Client: An arginine on one of the helices stands out in this site on the target, a bacterial DUF86 domain-containing protein. What can a nanobody do with it?

The target is: MQPESKSLLHDVVRSIQSIRTFVHGRTFEQYKEDELLRSAVERKLEIIGEALNLLHKREPEVASALPDHRAAISFRNILIHGYSRVDHAIVWTVVTGRLEPLERAAKALLEAPEP

The starting nanobody is: QVQLVESGGGPVEAGGSLRLSCAASGRTSSIDLMAWFRQAPGKEREFLSVLFLRINRTSIADSVKGRFTMSRDPAKITVYLQMNGLKPEDTAVYYCAAVRNVWGVKPPNEEYYDDWGQGTQVTVSS

Here is the predicted structure of the unmutated complex.
Amino acid sequence: MQPESKSLLHDVVRSIQSIRTFVHGRTFEQYKEDELLRSAVERKLEIIGEALNLLHKREPEVASALPDHRAAISFRNILIHGYSRVDHAIVWTVVTGRLEPLERAAKALLEAPEP
Amino acid sequence: QVQLVESGGGPVEAGGSLRLSCAASGRTSSIDLMAWFRQAPGKEREFLSVLFLRINRTSIADSVKGRFTMSRDPAKITVYLQMNGLKPEDTAVYYCAAVRNVWGVKPPNEEYYDDWGQGTQVTVSS
């Protein structure tokens, strides 16, 4: 795995960890009513999608080992082009249910032995 | 794989009520959203309601707000559509659908739904 790809995977992991910190102890209702929190979470999701997009272009076989990587890339495009059209419940469902498997897979790739 | 089975349809008098059920089986732990749609003869499929299973939140289409309510059985992956004040224009085949990957989904858009039930007929007589 190339050094640039390792850097992209680190960006994914750190961004997921930031989101976890931002939403810790919050309910969906609190998230929905807090524009600053929504903006922070959405920005981290954009960073994740961009990192995955670059990883997909550079080393598509590494990217294919990450659950939901294409979906996360597409979600970045939605977030950038249409913030007002984003369903906050969709974002919250992603944050609470889809990031942990992605983080585990990214960490596993970073810890894998080099041949 | 997820299987969805609707039940509870049938004939009903105008002004009456029905409760539809949709039971999910198979790999149900992967389901993020469940939704109700309907299709009247000669019309396009219409979104009615969605349940976000992880956050236990429902959203309902304006056309049926106040008359239809979506709910779930907390012990299993079964969702309900309670339909009150039924009108002849509610006559349609009612479909249950599920999304297994929530990323970027727009819940009213049927193209995002991975799994569909066979449908159940609701016929409202005047």

Consultant: That is the target's Arg98, numbering each chain sequentially rather than by an antibody scheme. It forms a salt bridge with the binder's Asp32, while the binder's Trp103 nestles among mostly hydrophobic residues nearby. All structures and outcomes here are computed, not measured.

Client: What does Ile55Val+Arg100Leu do?

Consultant: Computed binding goes down, and no reliable pose emerges. Ile55 in CDR2 rests against the target's Phe28, Ala89 and Trp92, while Arg100 in CDR3 makes a backbone hydrogen bond to its Arg98. The shorter valine may fit less snugly, but either replacement could be responsible.

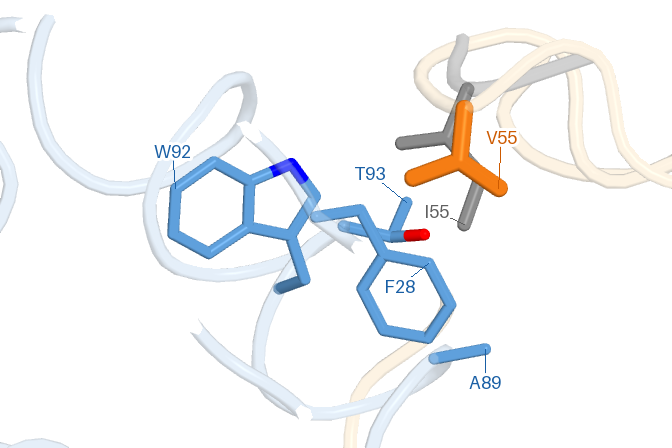
Ile55Val beside the target's Phe28, Ala89 and Trp92, with the old side chain gray, the new one orange and target residues blue. Here and below, any dashes link polar atoms that lie close in one sampled model; only those that persist from model to model count as bonds in the text.

Client: And Arg100Pro alone?

Consultant: It is predicted to impair binding, leaving the pose uncertain. Proline restricts the backbone and lacks an amide hydrogen, which could disturb the hydrogen bond to the target's Arg98.

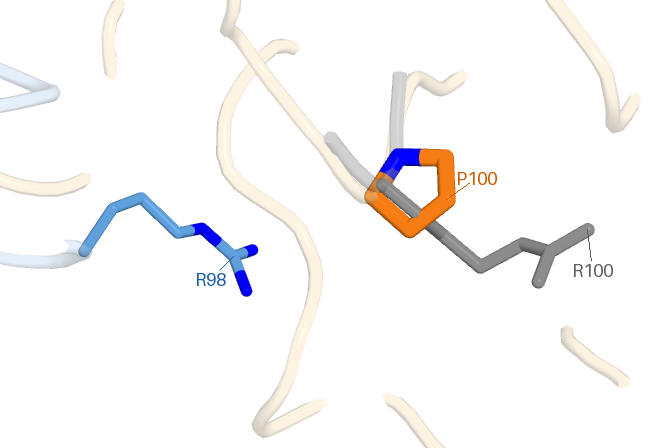
Arg100Pro near the target's Arg98.

Client: How about Arg54Val in CDR2?

Consultant: Computed binding falls, with no dependable pose. Arginine lies against the target's Gly97, and a short, branched valine may not reach that surface.

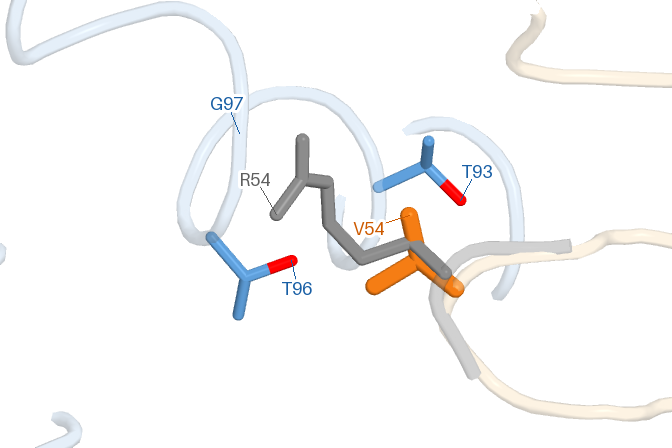
Arg54Val with the target's Thr93, Thr96 and Gly97.

Client: What about Leu33Lys in CDR1?

Consultant: Computed binding drops sharply, and the nanobody has no clear placement. Leucine only grazes the target's Ile90, so lost contact explains little. A charge may be unwelcome beside that hydrophobic residue, or leucine may support the binder's own loops.

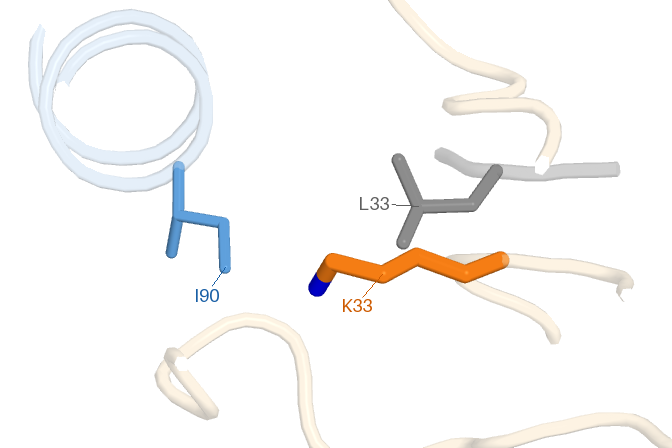
Leu33Lys next to the target's Ile90.

Client: And Lys106Val in CDR3?

Consultant: This is predicted to impair binding severely, with no trustworthy pose. Lysine has no lasting contact with the target, so the contacts don't explain it.

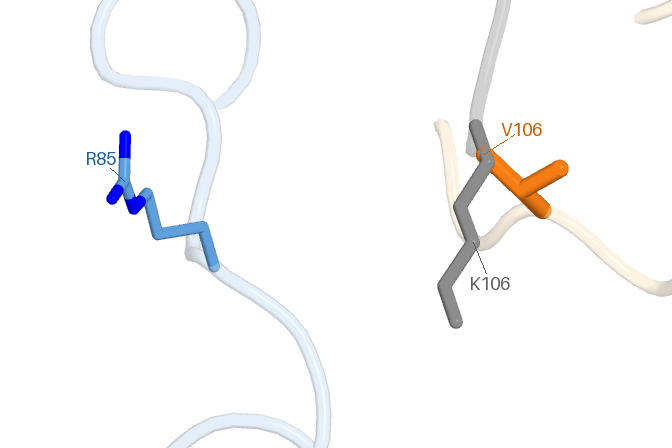
Lys106Val near the target's Arg85.

Client: What happens with Arg57His in CDR2?

Consultant: Computed binding goes up greatly, making this the best design so far. Arginine touches the target's Phe28 and Ala89 but brings a positive charge close to its Lys32. Histidine, mostly neutral, keeps the Phe28 contact and probably relieves that repulsion. The gain comes despite losing the Ala89 contact and the one between the binder's Trp103 and the target's Leu45.

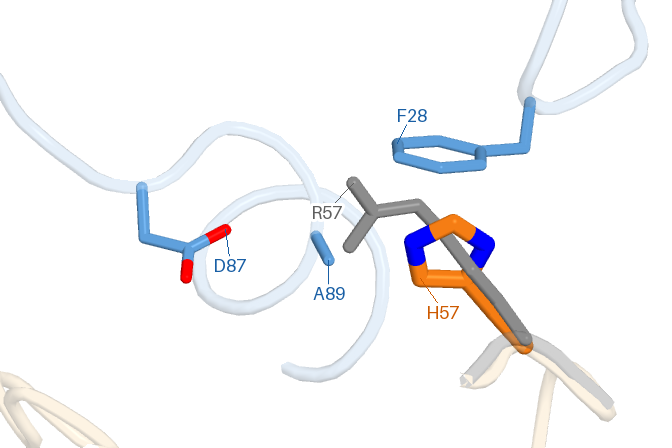
Arg57His with the target's Phe28, Asp87 and Ala89.

Client: On that background, what about Arg54Tyr+Ile55Leu?

Consultant: The pair is predicted to impair binding badly. Arg54 lies along the target's Thr93 and Gly97, albeit near the like charge of Arg98, whereas tyrosine finds no steady contact. Leu55 keeps isoleucine's partners, and the binder's Trp103 regains the target's Leu45. That casts suspicion on position 54 without clearing the leucine.

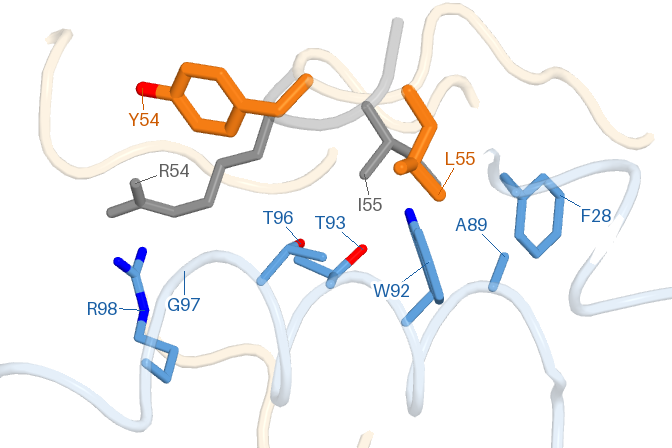
Arg54Tyr+Ile55Leu with the target's Phe28, Trp92, Thr93 and Gly97.

Client: And reversing a charge with Arg100Glu?

Consultant: Computed binding stays about level, so arginine remains. The backbone hydrogen bond to the target's Arg98 survives, suggesting that the backbone matters more here than the charge, as the proline variant also implies.

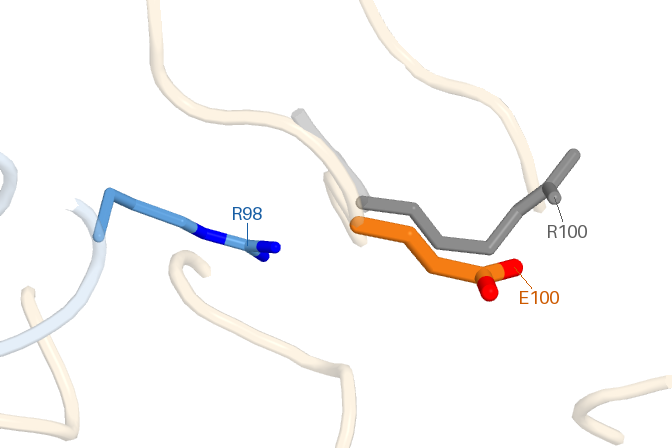
Arg100Glu near the target's Arg98.

Client: What of its neighbour, Asn101Tyr?

Consultant: Computed binding goes down. In the best design so far, asparagine just brushes the target's Asp68 and Ala71. Tyrosine only skims Asp68, and the binder's Val102 loses the target's Val94, so the bulky ring may shift the loop.

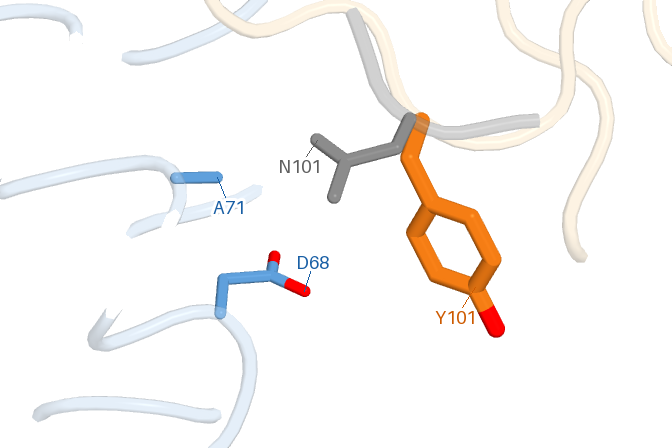
Asn101Tyr beside the target's Asp68 and Ala71.

Client: How does Phe52Tyr+Val102Pro fare?

Consultant: It is predicted to improve binding, and both replacements are kept. Tyr52 in CDR2 retains phenylalanine's contacts with the target's Ala89 and Ile90, and adds packing and a hydrogen bond with Asp87, a natural partner for a hydroxyl. Pro102 in CDR3 keeps the target's Thr93 but trades Ile90 and Val94 for Arg98. Meanwhile, the binder's Leu33 settles against the target's Ile90, and its Ser30 loses a backbone hydrogen bond to Arg98. The new bond or a stiffer loop could help, but neither replacement can be credited alone.

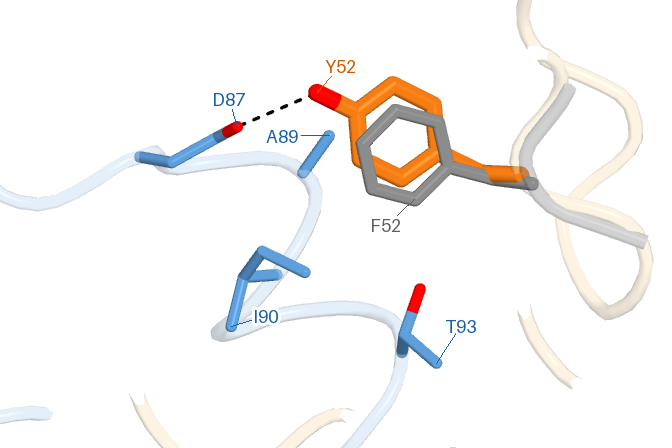
Phe52Tyr with the target's Asp87, Ala89 and Ile90.

Client: What about His57Thr?

Consultant: Computed binding declines. Threonine loses steady contact with the target, including Phe28. Avoiding positive charge seems insufficient, and the side chain probably also needs to reach that ring.

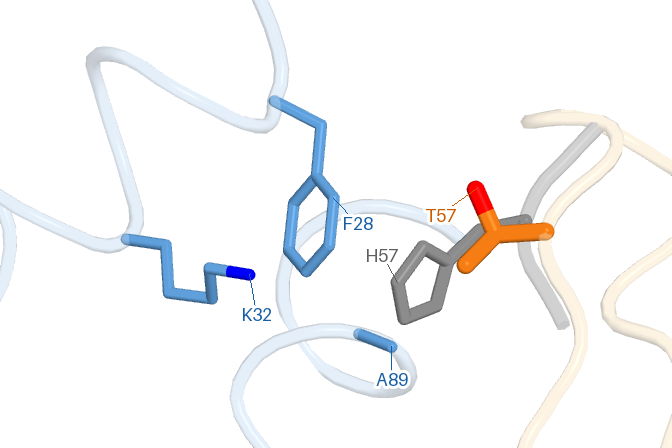
His57Thr with the target's Phe28, Lys32 and Ala89.

Client: And Asp32Glu in CDR1?

Consultant: Computed binding rises, and this becomes the best design so far. Both acids form the salt bridge with the target's Arg98, but glutamate packs against that arginine instead of Thr93. Its extra methylene may let the charges meet more comfortably.

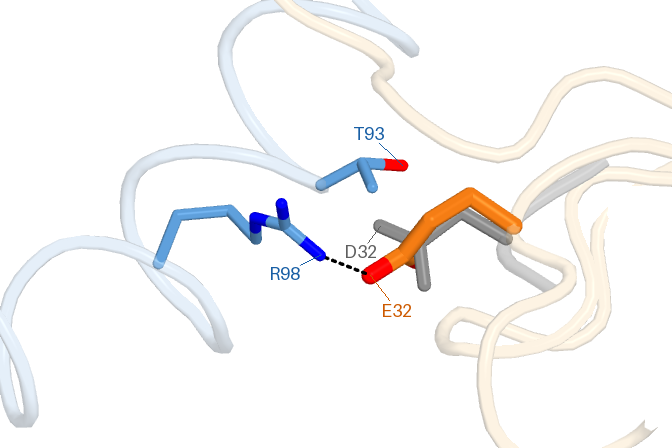
Asp32Glu beside the target's Thr93 and Arg98.

Client: What does Trp103Tyr do in CDR3?

Consultant: It is predicted to impair binding. Tryptophan hydrogen-bonds to the target's Asp68 and packs among Asp68, Ala71, Ala72, Phe75, Val94, Arg98 and Leu99. Tyrosine keeps most of this but loses the hydrogen bond and Leu99, suggesting that the pocket suits the larger indole and its NH.

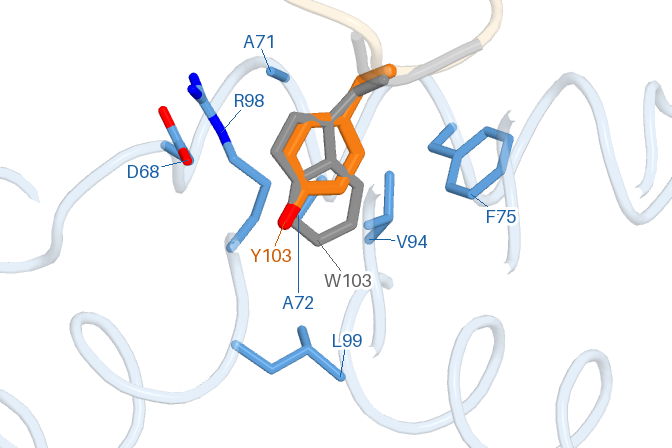
Trp103Tyr among the target's Asp68, Phe75, Val94 and Leu99.

Client: And Lys106Glu?

Consultant: Computed binding hardly moves, and lysine stays. It now lightly touches the target's Ser84 and Arg85, while glutamate makes no steady contact. Positive charge seems dispensable, so valine's earlier loss may reflect its branched, hydrophobic shape, though the background differs.

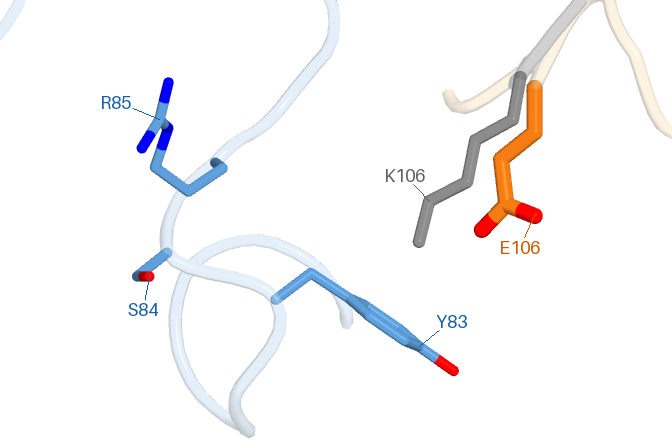
Lys106Glu near the target's Tyr83, Ser84 and Arg85.

Client: What about Leu33Gln+Tyr52Glu?

Consultant: Computed binding goes down steeply, and no convincing pose remains. The replacements put polar side chains where leucine and tyrosine cover the target's Ile90, and an acid where tyrosine bonds to its Asp87. Lost packing and repulsion are both plausible, but the two effects can't be separated.

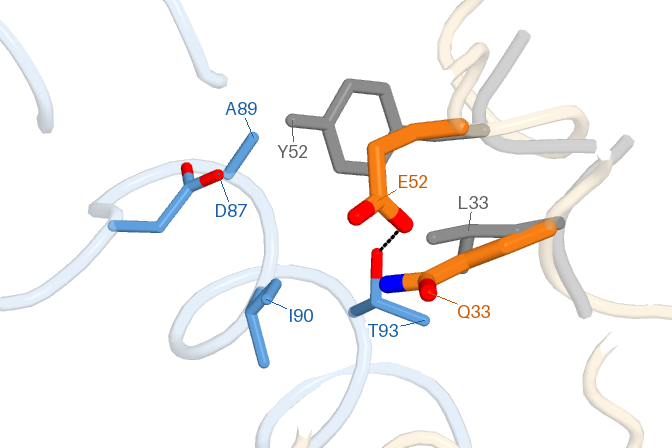
Leu33Gln+Tyr52Glu with the target's Asp87, Ala89 and Ile90.

Client: And Pro102Phe?

Consultant: It is predicted to impair binding heavily. Phenylalanine keeps proline's contacts with the target's Thr93 and Arg98 and adds Ile90 and Val94, yet the binder's Val105 loses Ile90. The large ring may crowd a loop that accommodates valine or proline.

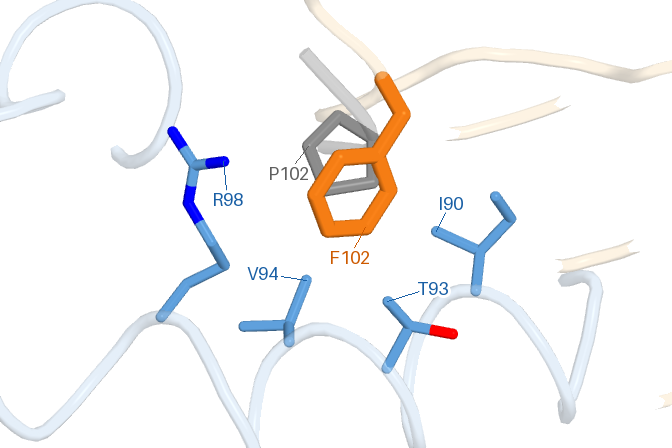
Pro102Phe among the target's Ile90, Thr93, Val94 and Arg98.

Client: Which design is best overall?

Consultant: The one carrying Asp32Glu+Phe52Tyr+Arg57His+Val102Pro. Its computed binding is far above the starting design's, and its interface is confidently predicted.

Its sequence is: QVQLVESGGGPVEAGGSLRLSCAASGRTSSIELMAWFRQAPGKEREFLSVLYLRINHTSIADSVKGRFTMSRDPAKITVYLQMNGLKPEDTAVYYCAAVRNPWGVKPPNEEYYDDWGQGTQVTVSS

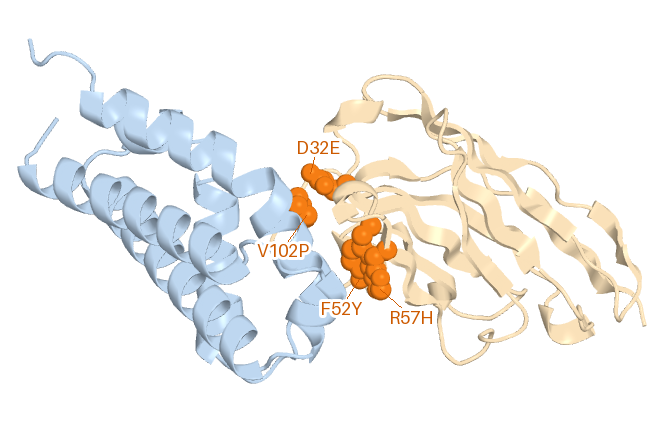
The final complex, with the target pale blue, the binder pale orange and the side chains that differ from the start as orange spheres.

Client: So what does this target want from a binder?

Consultant: The predictions favor tryptophan at binder position 103, filling the pocket by the target's Phe75 and bonding to Asp68, and glutamate at 32, pairing with the target's Arg98. Around the target's Phe28, they favor histidine at 57 and retain isoleucine at 55. Its Ile90 suits hydrophobic cover from the binder's Leu33, Val105 and Tyr52, with the tyrosine also bonding to Asp87. Arginine's reach appears useful at 54, and a compact residue at 102, although Pro102 and Tyr52 show their benefit only as a pair.

The predictions argue against positive charge near the target's Lys32, charged or polar replacements at binder position 33, and probably an acid facing the target's Asp87. On the binder, they also disfavor short side chains at 54 and 57, proline at 100, bulky rings at 101 and 102, and valine at 106. Charge reversal at 100 or 106 makes little computed difference.